Biochemist: This site on bacterial L-rhamnose mutarotase mixes aromatic rings with acidic side chains and polar loops. How does a 66-residue minibinder cover the greasy parts while satisfying the polar ones?

The target is: MVRIAWMMKLKPGNEAIYKQKHDEIWPEMLAAMRRDGVRTFSIYRNGLDLFAYMERDSAPDPATSISDLTWRWWEMMAPYMETNSDFSPVQRPVEEMFNFENR

The starting binder is: RRLTIDDARRLLAEVRREGPTLESYRRVLKALHYIRRQVQSSGDLEEIERLAREVREEYLALKASQ

This is the structural model for those sequences.
């Protein structure tokens, strides 16, 4: 089990549409997350700041190319948030400072 | 499987020579994304972003023309 977290940022005025797009997340995105070993994925918002938390079966492989599915999602979401020029969300690393798991 | 920034430059040159398409520009951007995950120096990261911005602008201009 691997835990990762990162922060992202919305462009002003896109809070509602960001939520709506995720409420209407493509079924194939859910299937892809399941295949990739994603166990939990939550995104929280405070103002324009987004905090993402994910639990996975294994660490993401940096040598793995992004899928066309992920690319289409990134391009569609790009108008609403801060992205790199390749459309990927700007991700700011977050360090885990504490973890407690209750049996 | 170690693509370099120079590999991405060569790919972009080929795409431009062959007549770029939305798909071929996407291939360049995906290659740059992959390379960014492999490099550690701030100079390399800055150059990757410069190239990606150039390609993104061309991609969006082409997409708008269609």
């Amino acid at each position: 089990m691997v835990r990762i977290a990162w922060m992202m940022k919305l462009k002003p005025g896109n809070e509602a549409i960001y939520k709506q797009k995720h409420d209407e997340i493509w079924p194939e995105m859910l299937a892809a997350m399941r295949r990739d070993g994603v166990r939990t994925f939550s995104i929280y918002r405070n103002g324009l700041d987004l905090f993402a938390y994910m639990e996975r079966d294994s660490a993401p492989d940096p040598a793995t190319s992004i899928s066309d599915l992920t690319w289409r999602w990134w391009e569609m979401m790009a108008p609403y948030m801060e992205t790199n020029s390749d459309f990927s969300p700007v991700q700011r690393p977050v360090e885990e400072m504490f973890n407690f798991e209750n049996r | 499987r170690r693509l370099t920034i120079d590999d991405a430059r060569r790919l972009l040159a080929e795409v431009r020579r062959e007549g770029p398409t939305l798909e071929s520009y996407r291939r360049v951007l995906k290659a740059l994304h992959y390379i960014r995950r492999q490099v550690q120096s701030s100079g390399d990261l800055e150059e990757i972003e410069r190239l990606a911005r150039e390609v993104r602008e061309e991609y969006l201009a082409l997409k708008a023309s269609q």

Structural biologist: Its second and third helices face that surface. Every structure and binding outcome we discuss is computed, not measured.

Biochemist: Is the binder's L29F variant worth pursuing?

Structural biologist: Yes, it's predicted to bind better, and becomes the working design. On helix 2, Phe29 touches the same target residues as leucine: Trp71, Asp86 and Phe87. The larger ring may fit that aromatic neighborhood more fully.

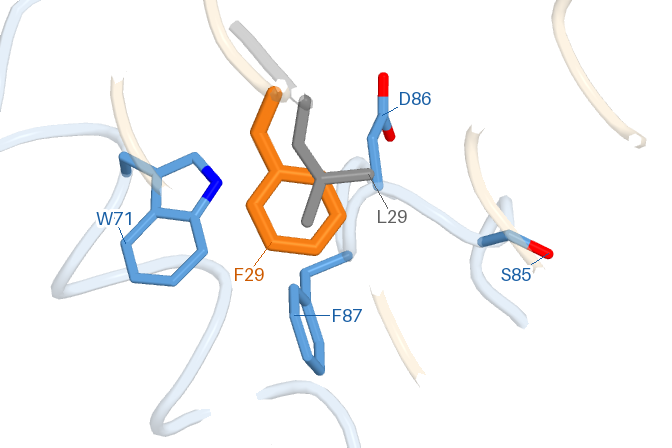
L29F, with the old side chain gray, the new one orange, and target Trp71, Asp86 and Phe87 blue. In every panel, a dashed line is a polar contact in that particular model; the text counts only contacts that most of the models share.

Biochemist: What's the likely effect of E49Q, on helix 3?

Structural biologist: Likely a loss in binding. Binder Glu49 hydrogen-bonds to both the backbone and side chain of target Ser85, whereas glutamine hardly makes contact. A neutral amide is presumably the poorer acceptor.

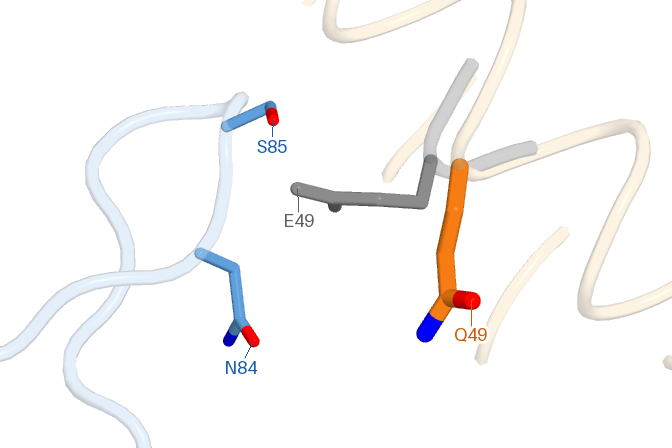
E49Q beside target Asn84 and Ser85.

Biochemist: Suppose someone swaps in E49T and R53T. Is that an upgrade?

Structural biologist: No, a predicted downgrade. Binder Thr53 hydrogen-bonds to target Ser85, where arginine only rests against it, but Thr49 loses both of glutamate's bonds. The exchange may not pay.

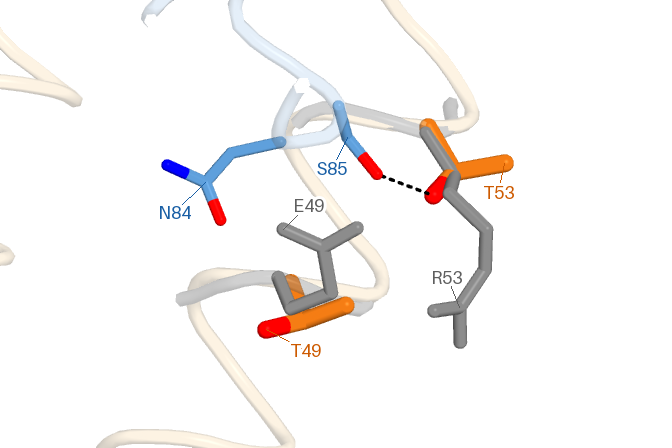
E49T and R53T near target Asn84 and Ser85.

Biochemist: Is R53F with R56P an upgrade over the working design?

Structural biologist: No, a steep computed downgrade. Both arginines contact target Ser85, and binder Arg56 also meets target Phe87. The variant can't be placed reliably, so its contacts are unknown. Proline may disrupt helix 3, though neither mutation is isolated.

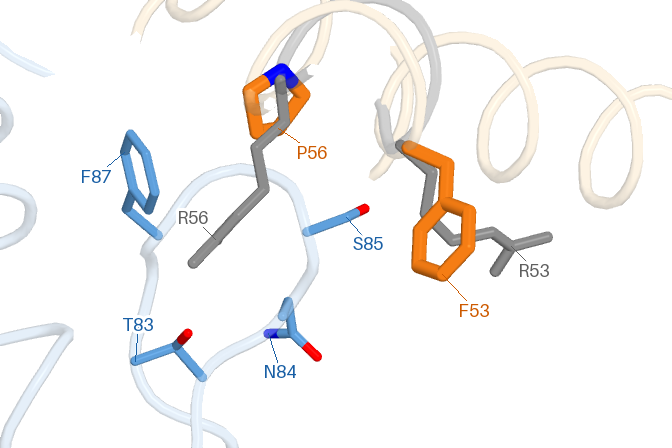
R53F and R56P with target Asn84, Ser85 and Phe87.

Biochemist: Is binding gained or reduced with H33Y plus I48T?

Structural biologist: Gained, in the prediction, and both carry forward. Binder Tyr33 keeps histidine's contacts with target Ile66 and Trp74, and trades a hydrogen bond to Asp86 for packing against Asp86 and Ser88. Binder position 48 has no lasting target contact either way, but this step can't apportion credit.

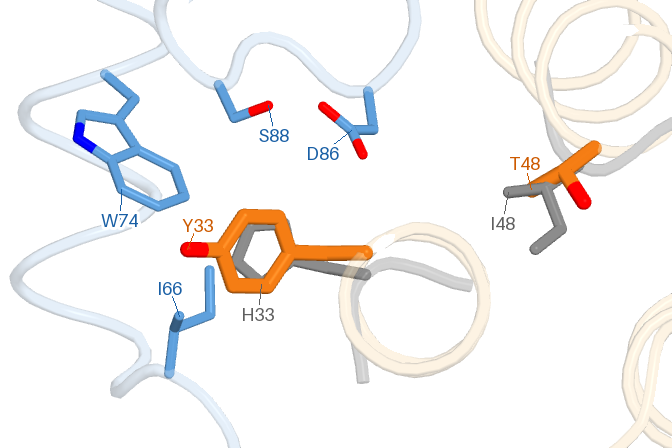
H33Y and I48T with target Ile66, Trp74, Asp86 and Ser88.

Biochemist: Is R56L worth pursuing?

Structural biologist: No, it's expected to bind far worse. Leucine still lies against target Ser85 and Phe87, but can't reproduce arginine's hydrogen bonds to the backbone of Asn84 and Ser85. Binder Glu49 loses its bonds too, suggesting these polar contacts support one another.

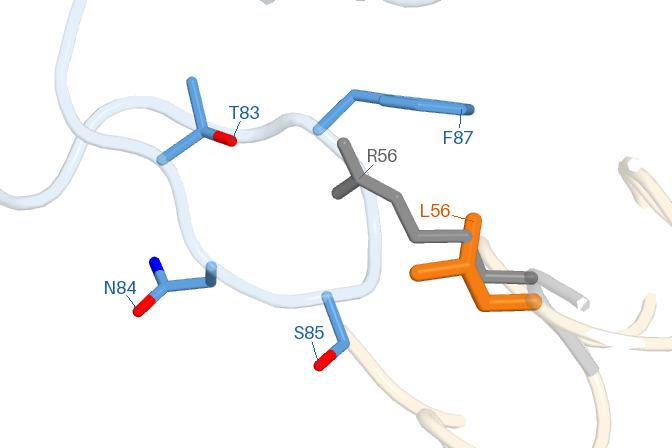
R56L beside target Asn84, Ser85 and Phe87.

Biochemist: What's the likely effect of Y59K?

Structural biologist: Likely a large loss. On helix 3, Tyr59 nestles against target Trp71, Glu75 and Phe87 and hydrogen-bonds to Glu75. Lysine offers only a salt bridge to that glutamate, apparently a poor substitute for the ring. Binder Glu49's hydrogen bonds also disappear.

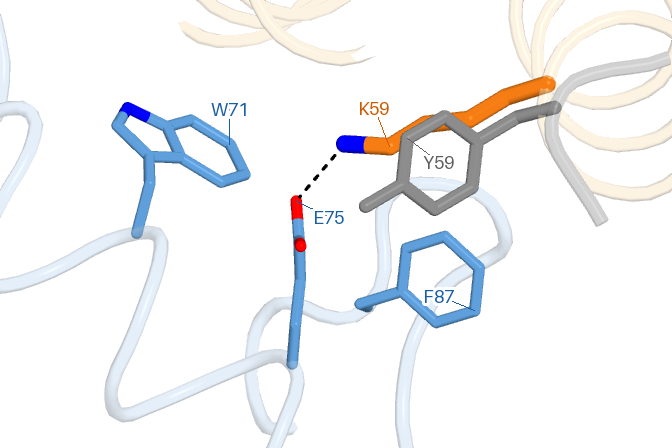
Y59K with target Trp71, Glu75 and Phe87.

Biochemist: Suppose R36W goes into helix 2. Would that be an upgrade?

Structural biologist: No, a major predicted downgrade. Arginine touches target Asn84, forms a salt bridge with Asp86 and hydrogen-bonds to Ser88. Tryptophan yields no trustworthy bound arrangement, so blaming lost charge or added bulk remains an inference.

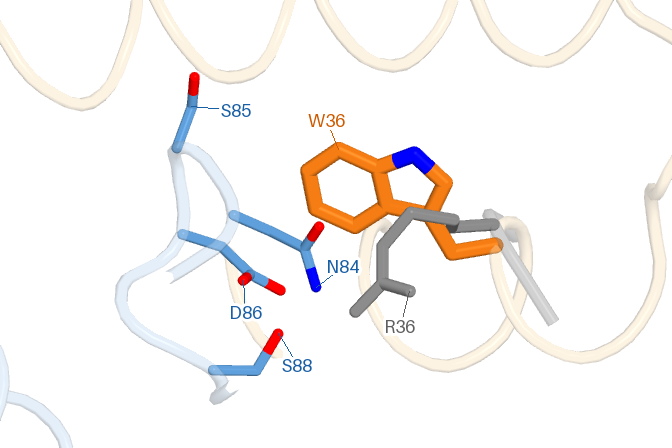
R36W near target Asn84, Asp86 and Ser88.

Biochemist: Is L11M with Y33H an upgrade over the working design?

Structural biologist: No, it's modelled as a sideways move, and neither is kept. Position 11, on helix 1, has no steady target contact before or after. Binder His33 retains target Ile66, Trp74 and Asp86 but loses Ser88. That cautions against crediting tyrosine alone for the earlier gain, which the contacts don't fully explain.

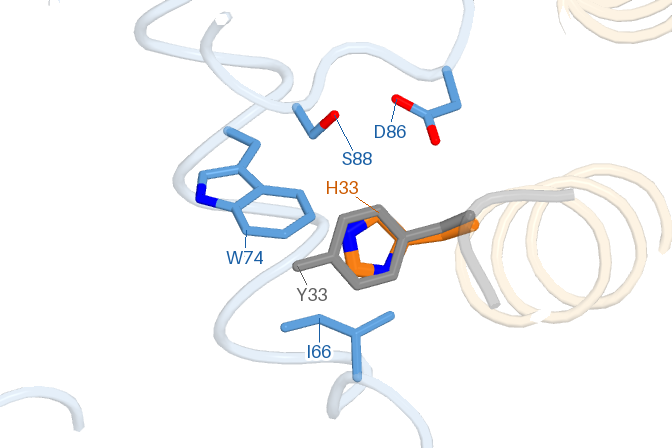
Y33H with target Ile66, Trp74, Asp86 and Ser88.

Biochemist: Is binding gained or reduced with R53A and Y59W?

Structural biologist: Sharply reduced, by prediction. Alanine gives up most of arginine's contact with target Ser85. Tryptophan keeps touching target Glu75 and Phe87 but loses tyrosine's hydrogen bond and its contact with Trp71. Binder Glu49's bonds go as well. Either mutation could be responsible.

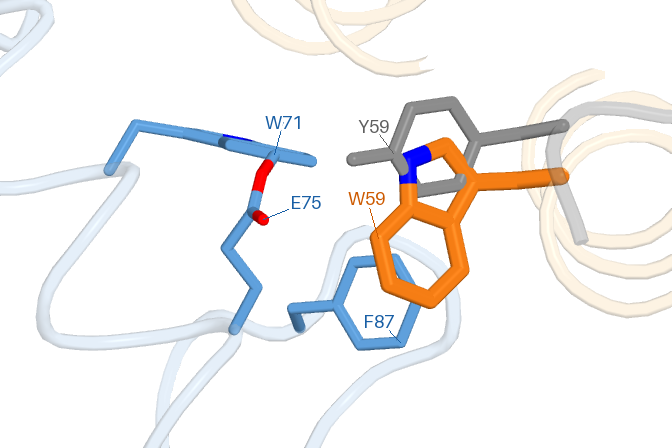
Y59W beside target Trp71, Glu75 and Phe87.

Biochemist: Is the E49D variant worth pursuing?

Structural biologist: No, its computed binding is weaker. Aspartate keeps the charge but is one carbon shorter, and only grazes target Ser85. Glutamate's hydrogen bonds seem to need reach as well as a carboxylate.

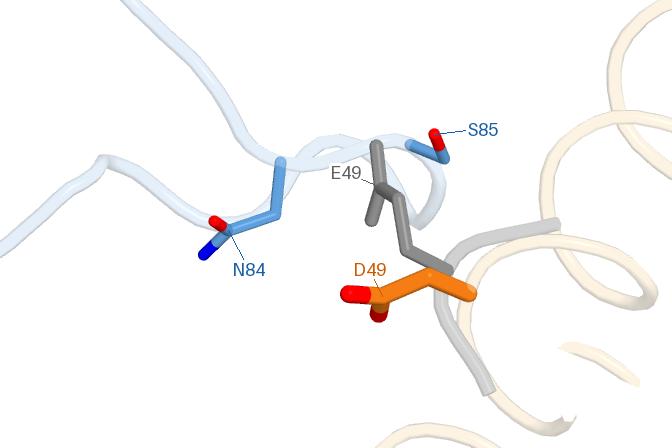
E49D near target Asn84 and Ser85.

Biochemist: What's the likely effect of Y59A?

Structural biologist: Likely a heavy loss. A methyl group maintains none of tyrosine's contacts with target Trp71, Glu75 and Phe87. Together with the lysine and tryptophan variants, this suggests the spot suits tyrosine's particular size and shape.

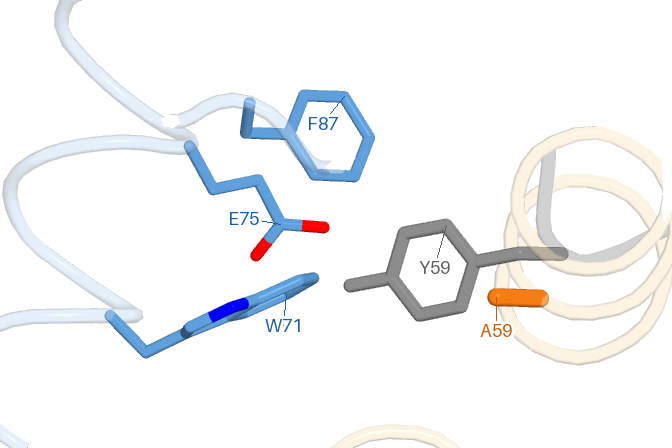
Y59A with target Trp71, Glu75 and Phe87.

Biochemist: Suppose someone swaps in F29Y and K30H. An upgrade?

Structural biologist: No, a large predicted downgrade. Binder Tyr29 keeps phenylalanine's partners while adding a hydroxyl. His30, next to it, exchanges lysine's salt bridge with target Asp68 for hydrogen bonds to the backbone of Ala63 and Ile66. Binder Tyr59 also loses target Trp71, hinting at a shifted fit, but the two mutations can't be separated.

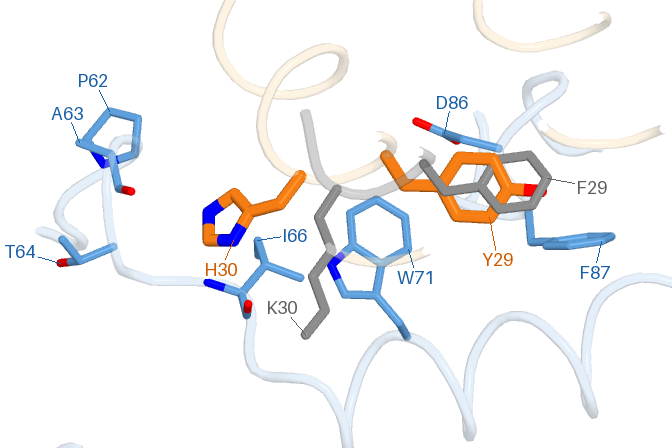
F29Y and K30H with target Ala63, Ile66, Trp71 and Phe87.

Biochemist: Is E49M an upgrade over the working design?

Structural biologist: No, a modelled downgrade. Methionine has length but no carboxylate, and scarcely meets target Ser85. As with the other replacements here, losing glutamate's hydrogen bonds is the probable cost.

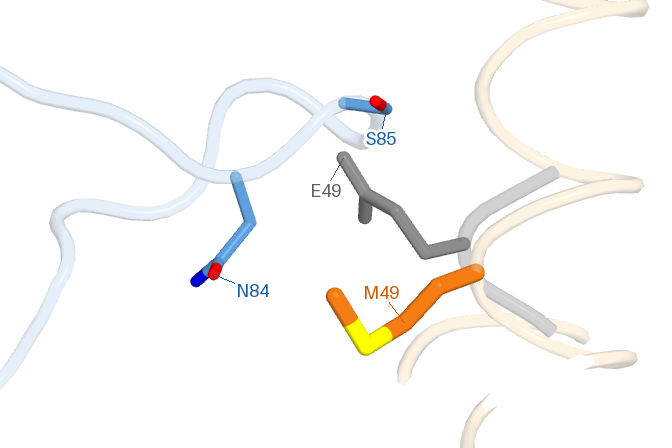
E49M beside target Asn84 and Ser85.

Biochemist: Is binding gained or reduced with K30I?

Structural biologist: Gained, as computed, so it joins the working design. Isoleucine keeps lysine's packing against target Ile66 and Asp68, adds Trp71, and makes a backbone hydrogen bond to Ser65. Lysine's salt bridge goes, but binder Arg26 now pairs with target Asp68. The design may thus gain hydrophobic contact without stranding that charge.

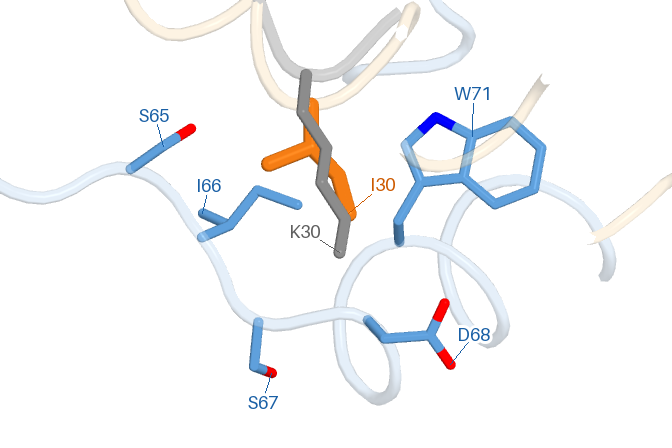
K30I with target Ser65, Ile66, Asp68 and Trp71.

Biochemist: Is L32R with Q38F, both on helix 2, worth pursuing?

Structural biologist: No, it's predicted to bind much worse. Where leucine only brushes target Asp86, arginine forms a salt bridge, but binder Arg36 loses its own bridge there and Tyr33 its contact. The arginines may compete. Meanwhile, phenylalanine forfeits glutamine's hydrogen bond to the backbone of target Pro62, so either change may hurt.

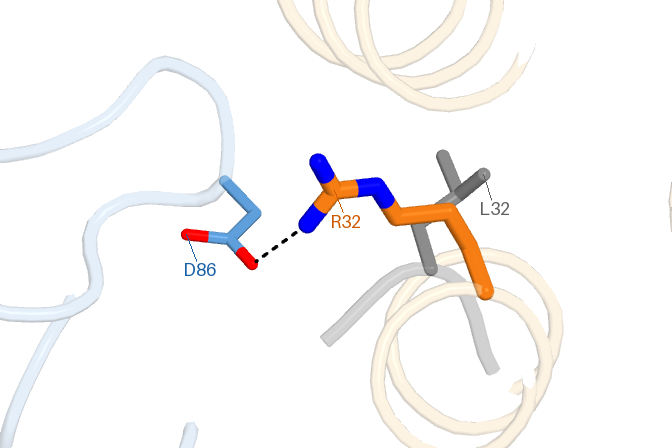
L32R beside target Asp86.

Biochemist: Which design comes out best overall?

Structural biologist: The one carrying L29F, K30I, H33Y and I48T. It's predicted to bind far better than the start, with a confidently modelled interface.

Its sequence is: RRLTIDDARRLLAEVRREGPTLESYRRVFIALYYIRRQVQSSGDLEETERLAREVREEYLALKASQ

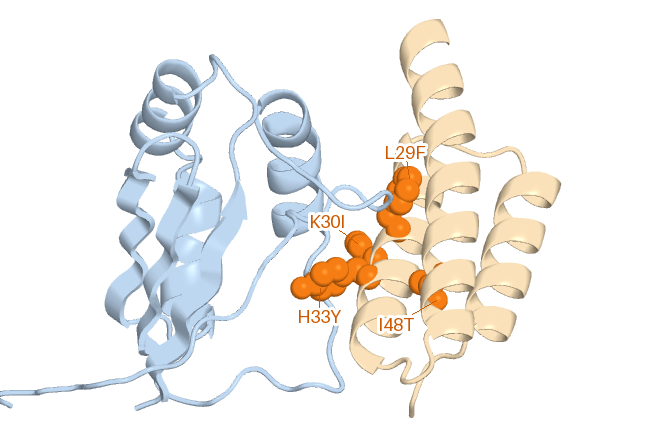
The final complex, with the target pale blue, the binder pale orange, and side chains differing from the start as orange spheres.

Biochemist: So what does this target want from a binder?

Structural biologist: The predictions favor hydrophobic cover around target Ile66, Trp71, Trp74 and Phe87. The binder supplies it with Phe29, Ile30, Tyr59 and a ring at 33, either tyrosine or histidine.

They also favor precise polar partners: binder Glu49 for target Ser85, binder Arg56 for that loop's backbone, and binder Arg36 for target Asp86. In the final model, binder Arg26 and Lys63 additionally pair with target Asp68 and Glu75.

They argue against shortening or neutralizing the binder's Glu49, replacing Tyr59, or trading Arg36 or Arg56 for hydrophobic residues. Less certainly, since the evidence comes from paired mutations, they discourage proline in helix 3 and a second arginine crowding target Asp86.